Fitting an antibody to an arginine-rich site on a GntR regulator

A surface studded with arginines poses a chemical problem: a binder must accommodate their positive charges, cover the nonpolar patches between them, and make up for the hydrogen bonds to water that it displaces. Here that surface belongs to a GntR family transcriptional regulator from Actinomycetes, and the binder is an antibody Fv. All structures and binding outcomes here are computed, not measured.

Target: MSSPDVVVRLDPGAPEPPYEQVREAVRAQVDDGTLRPGTRLPPVRRLAETLGLAPGTVARAYKELEALGLIETRGRAGSVVTGGGVERAAREAATTYVGQARGLGLADDEVLELVRRTLRG

Starting design: VH: QVQLVQSGAEVKKPGSSVKVSCKASGYTFTDYQIEWVRQAPGQGLEWMGIIVPYNGNADYNQRFKGRVTITADESTSTAYMELSSLRSEDTAVYYCARSDWIRPQGLDLWGQGTLVTVSS VL: DIVMTQTPLSLSVTPGQPASISCRSSQSLLDEDGDTYLHWYLQKPGQSPQLLIYEVSNRASGVPDRFSGSGSGTDFTLKISRVEAEDVGVYYCMQAINSIATFGQGTKLEIK

This is the structural model for those sequences.
Amino acid sequence: MSSPDVVVRLDPGAPEPPYEQVREAVRAQVDDGTLRPGTRLPPVRRLAETLGLAPGTVARAYKELEALGLIETRGRAGSVVTGGGVERAAREAATTYVGQARGLGLADDEVLELVRRTLRG
Amino acid sequence: QVQLVQSGAEVKKPGSSVKVSCKASGYTFTDYQIEWVRQAPGQGLEWMGIIVPYNGNADYNQRFKGRVTITADESTSTAYMELSSLRSEDTAVYYCARSDWIRPQGLDLWGQGTLVTVSS
Amino acid sequence: DIVMTQTPLSLSVTPGQPASISCRSSQSLLDEDGDTYLHWYLQKPGQSPQLLIYEVSNRASGVPDRFSGSGSGTDFTLKISRVEAEDVGVYYCMQAINSIATFGQGTKLEIK
Repeated sequence: MSSPDVVVRLDPGAPEPPYEQVREAVRAQVDDGTLRPGTRLPPVRRLAETLGLAPGTVARAYKELEALGLIETRGRAGSVVTGGGVERAAREAATTYVGQARGLGLADDEVLELVRRTLRG
Repeated sequence: QVQLVQSGAEVKKPGSSVKVSCKASGYTFTDYQIEWVRQAPGQGLEWMGIIVPYNGNADYNQRFKGRVTITADESTSTAYMELSSLRSEDTAVYYCARSDWIRPQGLDLWGQGTLVTVSS
Repeated sequence: DIVMTQTPLSLSVTPGQPASISCRSSQSLLDEDGDTYLHWYLQKPGQSPQLLIYEVSNRASGVPDRFSGSGSGTDFTLKISRVEAEDVGVYYCMQAINSIATFGQGTKLEIK
């Protein structure tokens, strides 16, 4: 079974260059949940073959997606979706909060309840 | 022209650390990964780890976990491998090699090797 | 770890005769996209290793066509159709399917 197909439709008439079209297509699928965190993207050469693009064009798109915090390249594991920029930032903030609250001695139910009260306040 | 040039041989005492450098030239450093392989005298090849130079992500052979640190400096096109808590069985030739993360083709370019001798 | 087993560990060949080296992995080297991450290297005496064959059957740049690779899944073979004196050295297979690569033990090829 192959990895899930990344859906990219290139528009030769669009003002955006192909690498930007690839980047935006992947970004949108990460943001709408089609490509979930932990999903491995196709190898650069495979996607380039599918799209009729030079591998360097797809590689540029992947590097830009990583700069945006949407994917992470891990050597042989390939390029893996880490979540959207908002989701990553939210996860980091939540991790920081939980660590600080536990350091103050709050139990897990107290940690959750404080968040609920903050949302109401 | 296209080459990986490693730092010179080292003699180290048990318990110390060694840091081997691997300088790339003649190619686009960010298009490739750097992998480290060692070879003890009279023995086969042993894979140590890999780094993606532009983001600094590294993965290691679990046999070396906790003792090996692999880093890269994109601005100087140089990768580094540091092995700590050296033992006599760490005596080996240490190689860096590259692999193409865009078009994986194995380890297509190797450094000349760096002999690290660990003796008391 | 994926264990790579080479046979034979040593091979002595008359010049001009064929040679064959087997490499078997403890797990399939076929990934989800249909790629197989098995590579072959030659280390000539006193030299760094050099890539011979990548992804089972593709010859690296500058490698003579007397070298060929084949196989699938867990069983792979490197063949030299006519051994020449310059082919002396140690041959290694390597798996690279996941985050940790491993090499076979090596096969020493000598001329008799």

H: and L: mark the antibody's heavy and light chains, each numbered sequentially, while target residues have no prefix. Each variant is made from the running best, initially the starting design, and compared with it.

1. Do H:D59S, H:P104A and L:D31P make the binder stick better? Prediction: No, binding worsens. H:D59 and L:D31 form salt bridges with R74 and R40, while H:P104 only grazes R45. The variant cannot be placed reliably on the target, but losing those negative charges is a plausible cause.

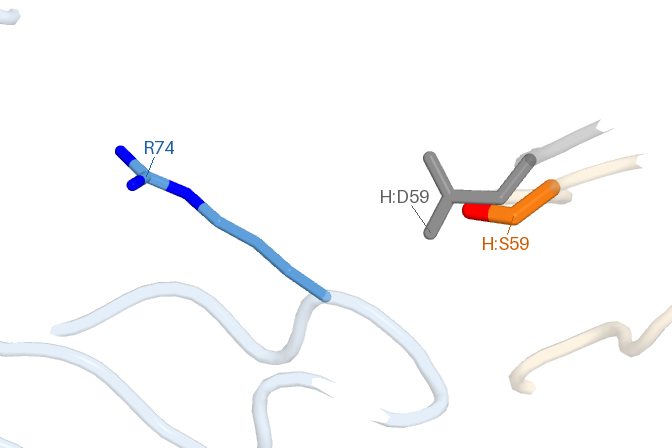
H:D59S beside R74, with the old side chain gray, the new one orange and the target blue, as in every close-up. Dashes in these pictures mark polar contacts in a single prediction; a bond that most other predictions lack is treated as absent in the text.

2. Does the variant with H:S99G, H:I102E and L:N98T outperform the running best? Prediction: No, it underperforms. H:I102 rests against V44, P55 and A59, whereas the other replaced residues make little or no contact. No dependable pose emerges, though glutamate probably suits this nonpolar patch poorly.

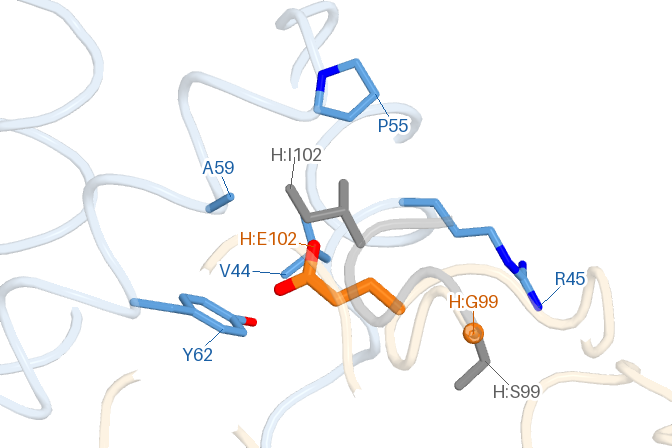
H:I102E and H:S99G near V44, P55 and A59, overlaid on the earlier pose.

3. Do H:T30I, H:D31S and H:V52Y lose or gain affinity? Prediction: They lose affinity. H:D31 pairs with K63, which H:T30 skims, and H:V52 sits against T73 and R74. The new contacts are uncertain, but serine lacks the charge for K63, and tyrosine may crowd valine's space.

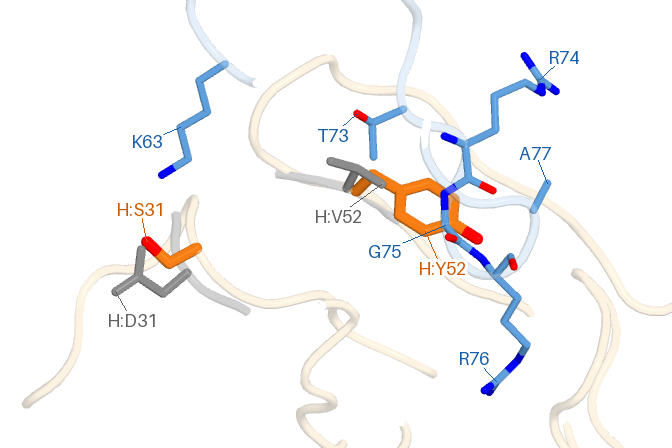
H:V52Y and H:D31S near K63, T73 and R74, overlaid on the earlier pose.

4. Is binding lost with H:V52L and L:N98A? Prediction: No, it rises greatly, and this becomes the running best. Leucine keeps valine's contact with T73 but not R74, and alanine, like asparagine, only brushes R76. The L:A96 backbone gains a hydrogen bond to R76, while L:D33 loses its bonds to S3. The loops may settle more comfortably, but these contacts hardly explain so large a gain.

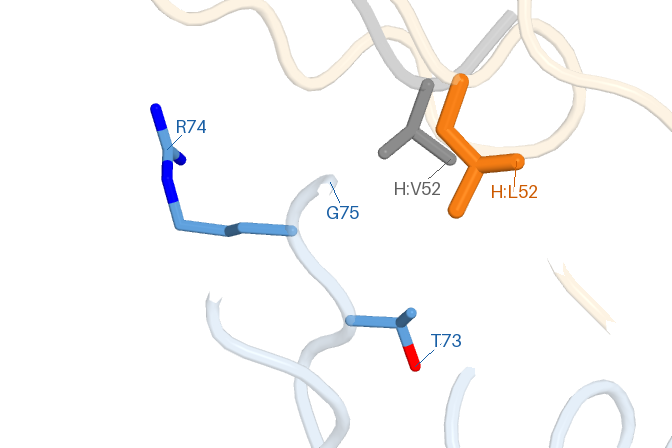
H:V52L beside T73, R74 and G75.

5. What is the verdict on L:D33G and L:G34A? Prediction: Unfavourable; binding goes down. Glycine keeps the backbone hydrogen bond to R46 but loses aspartate's packing there, and L:A34 stays marginal. L:D31 takes over the R40 salt bridge from L:E32. Thinner packing or altered CDR-L1 flexibility could be responsible.

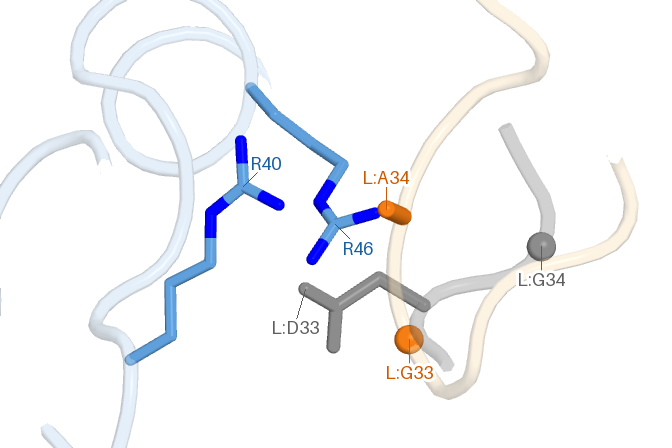
L:D33G and L:G34A near R40 and R46, with the old binder overlaid on the new pose.

6. Does the variant with H:D31W, H:R103E and L:E32R bind less or more avidly? Prediction: Less avidly. H:W31 reaches A59 and H:E103 reaches P55, but the salt bridges from H:D31 to K63 and L:E32 to R40 disappear. L:R32 also puts positive charge beside R40, so electrostatic costs probably outweigh the new packing.

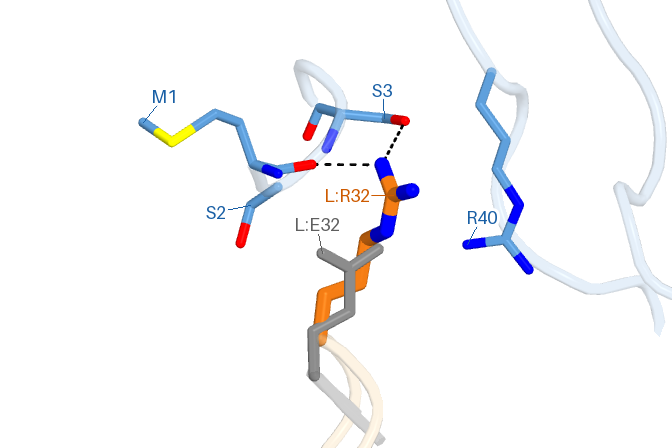
L:E32R beside M1, S2, S3 and R40.

7. Do H:E35A, H:R103T and L:D35L improve the grip? Prediction: No, they weaken it. Alanine gives up the salt bridge to R76, and leucine trades bridges to R45 and R46 for packing against R46. H:T103 now meets P55 and L:D31 pairs with R40, apparently too little compensation.

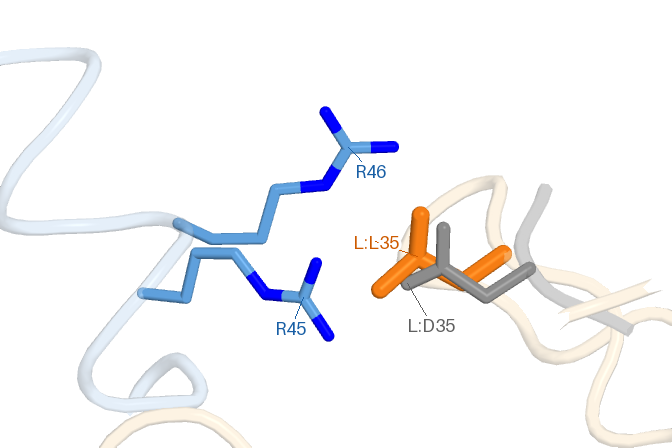
L:D35L beside R45 and R46.

8. Does the variant with H:Y54F, H:N55L and L:E55F beat the running best? Prediction: No, it falls far behind. In CDR-H2, H:Y54 and H:N55 both hydrogen-bond to E66 and T73, while L:E55 lies just within reach of R45. The variant's pose is unreliable, but its nonpolar side chains cannot supply those bonds, a likely reason for the drop.

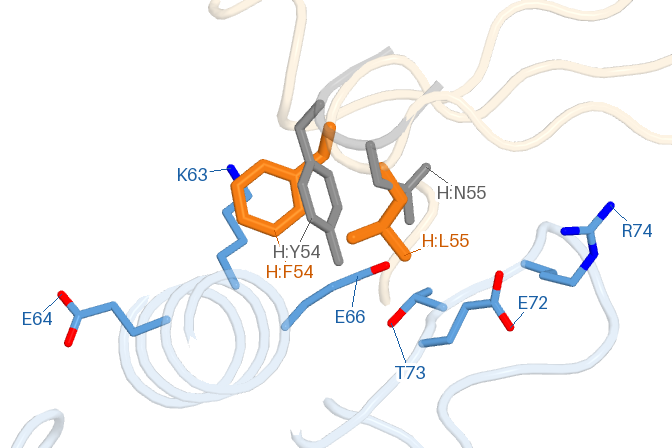
H:Y54F and H:N55L near K63, E66 and T73, overlaid on the earlier pose.

9. Is affinity lost or gained with H:Y54F and H:A58K? Prediction: It is lost. Phenylalanine still lies against K63 and E66 but lacks the hydroxyl that bonds to E66 and T73. R74 loses its contacts with H:N57, the H:A58 backbone and H:D59, and the L:A96 bond to R76 goes too. Either replacement could be to blame.

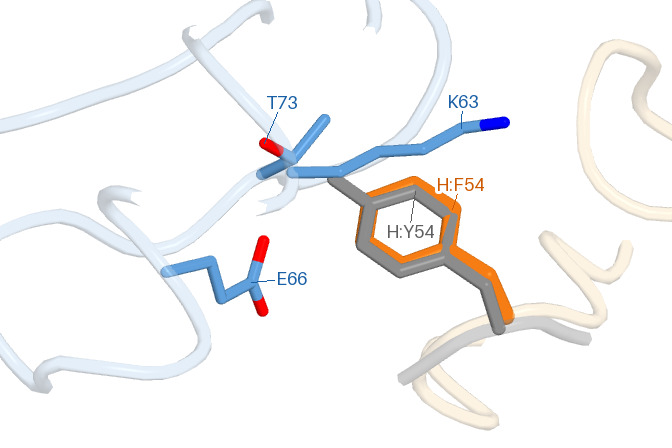
H:Y54F beside K63, E66 and T73.

10. Is binding lost with H:L52H and L:E32Y? Prediction: Yes, it declines sharply. Histidine touches T73 as leucine does, but may be too polar there. Tyrosine exchanges the R40 salt bridge for packing on R40 and a hydrogen bond to the L41 backbone, while L:D31 picks up the bridge. The contacts leave the size of the decline unexplained.

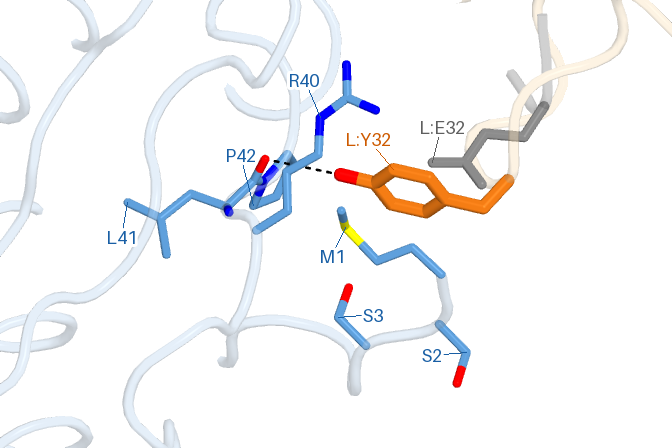
L:E32Y near S2, R40 and L41.

11. What verdict do H:L52V, L:A98D and L:S99D earn? Prediction: Strongly unfavourable; binding falls steeply. Valine still touches T73, but the hold of H:N57, H:A58 and H:D59 on R74 is gone, with new packing appearing on E72 and Y62. Neither aspartate forms a salt bridge with nearby R76. A shifted CDR-H2 and unpaired charges may both contribute.

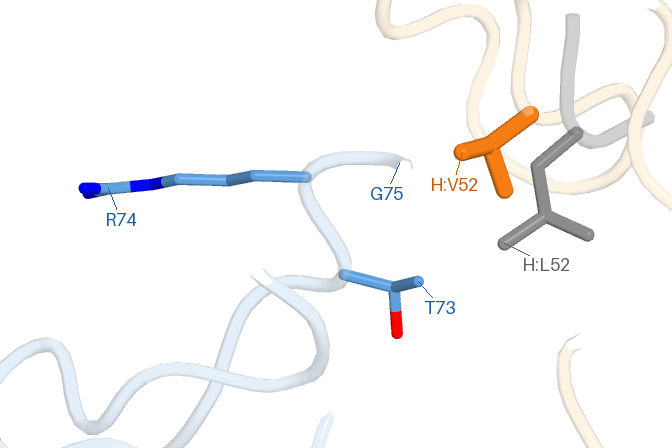
H:L52V beside T73, R74 and G75.

12. Does the variant with H:S99G and L:D35E bind less or more avidly? Prediction: Less avidly. Glutamate preserves the bridges to R45 and R46, and H:G99, like serine, makes no lasting contact. However, H:W101 comes away from V44 and A59. Glycine may loosen CDR-H3, or the longer acid may shift the fit.

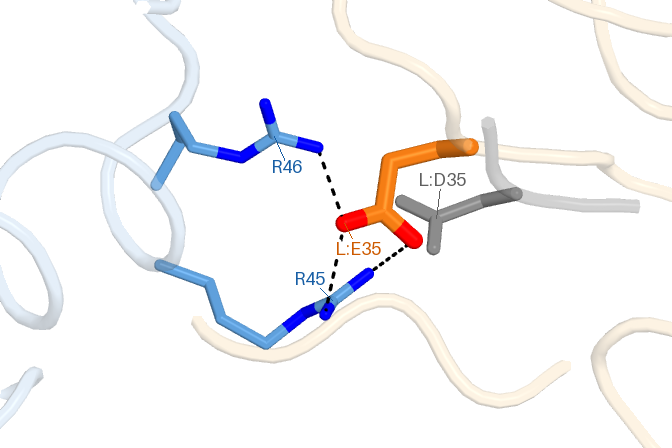
L:D35E beside R45 and R46.

13. Do H:R103T, L:D33Y and L:S99P make the binder stick better? Prediction: Yes, binding improves, and all three are carried forward. Tyrosine keeps the backbone bond to R46, spreads over S3, P4, L41, P42 and P43, and hydrogen-bonds to the R40 backbone. Threonine nestles against R45 and P55, where arginine only grazed R45, and proline stays peripheral to R76. R40 also gains L:D31 and L:Y37 as partners. The broader coverage probably outweighs contacts lost at S2, A59 and R76.

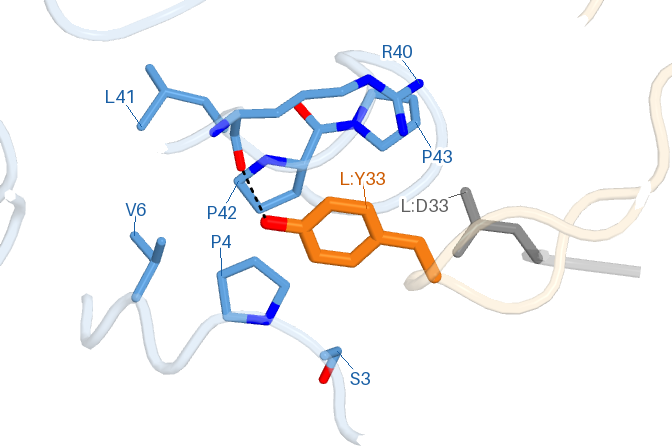
L:D33Y among S3, P4, R40, L41, P42 and P43.

14. Does the variant with H:Q33M, H:D100S and L:Y37R outperform the running best? Prediction: Yes, and it takes its place. Methionine covers G75, which glutamine scarcely reaches, while H:S100, like aspartate, has no stable contact. H:T30 bonds to K63, H:Y54 bonds to T73, and H:W101 regains A59. Against that, H:I50 leaves G75, R40 loses its bonds with CDR-L1, and L:R37 sits near the like-charged R45. Improved heavy-chain fit may explain the gain, but no replacement is tested alone.

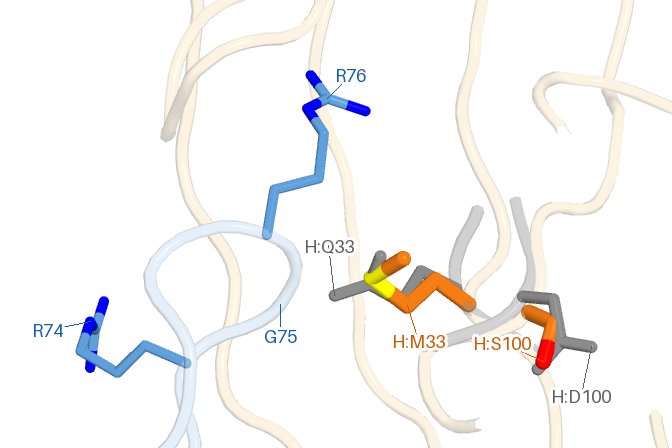
H:Q33M and H:D100S near R74, G75 and R76.

15. Do H:E35M and H:P104L lose or gain affinity? Prediction: They lose a great deal. H:E35 pairs with R76, and H:P104 lightly touches R45. No trustworthy pose is found. Removing the acid probably hurts, in line with variant 7, and replacing proline may also reshape CDR-H3.

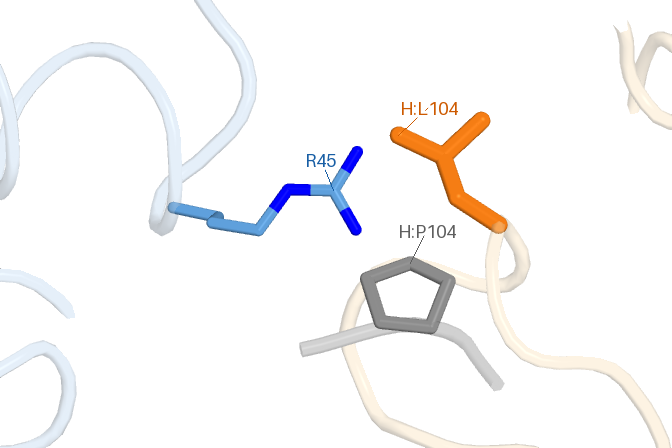
H:P104L near R45, overlaid on the earlier pose.

16. Is binding lost with H:D31E, H:D59Q and L:A98M? Prediction: Yes, it declines. The salt bridges to K63 and R74 both vanish, even though H:E31 keeps its charge, suggesting that length matters too. H:N57 also leaves R74. L:M98 trades alanine's packing on R76 and A77 for a backbone bond to R76, and L:P99 meets A77, seemingly without making up the difference.

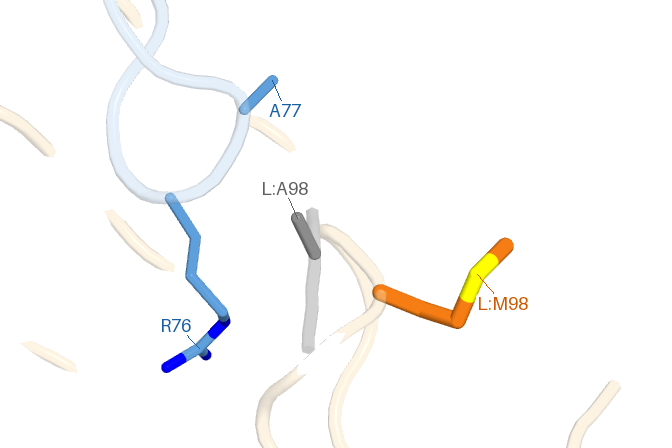
L:A98M beside R76 and A77.

The overall best is variant 14, predicted to bind far better than the start. It combines H:Q33M, H:V52L, H:D100S, H:R103T, L:D33Y, L:Y37R, L:N98A and L:S99P, and its interface is modelled with confidence.

Final design: VH: QVQLVQSGAEVKKPGSSVKVSCKASGYTFTDYMIEWVRQAPGQGLEWMGIILPYNGNADYNQRFKGRVTITADESTSTAYMELSSLRSEDTAVYYCARSSWITPQGLDLWGQGTLVTVSS VL: DIVMTQTPLSLSVTPGQPASISCRSSQSLLDEYGDTRLHWYLQKPGQSPQLLIYEVSNRASGVPDRFSGSGSGTDFTLKISRVEAEDVGVYYCMQAIAPIATFGQGTKLEIK

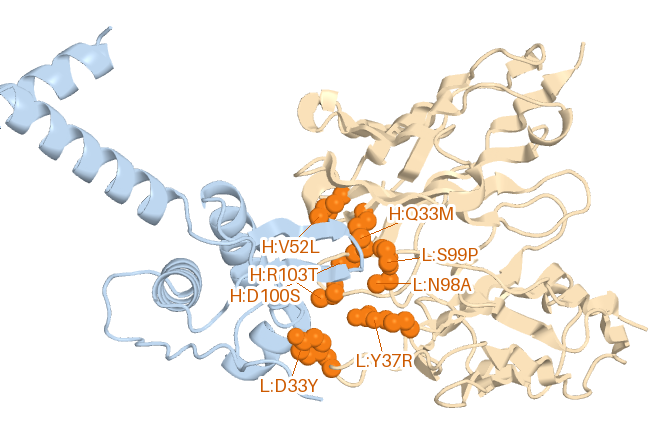
The final complex, with the target pale blue, the binder pale orange and side chains that differ from the start as orange spheres.

Since the replacements come in groups, what this target wants at any one position is an inference. The predictions favor precisely placed acids: H:D31 for K63, H:E35 for R76, H:D59 for R74, and L:D35 for R45 and R46. They also favor keeping the hydrogen-bonding side chains H:Y54 and H:N55 opposite E66 and T73.

Between these anchors, the predictions favor uncharged packing: H:W101 and H:I102 on the patch around V44 and A59, H:T103 against R45 and P55, H:L52 on T73, H:M33 over G75, L:Y33 across P42 and P43, and a small L:A98 beside R76. They argue against neutralizing or lengthening the anchoring acids, putting charge at H:102, stripping polar groups from CDR-H2, or adding acids merely because an arginine is nearby.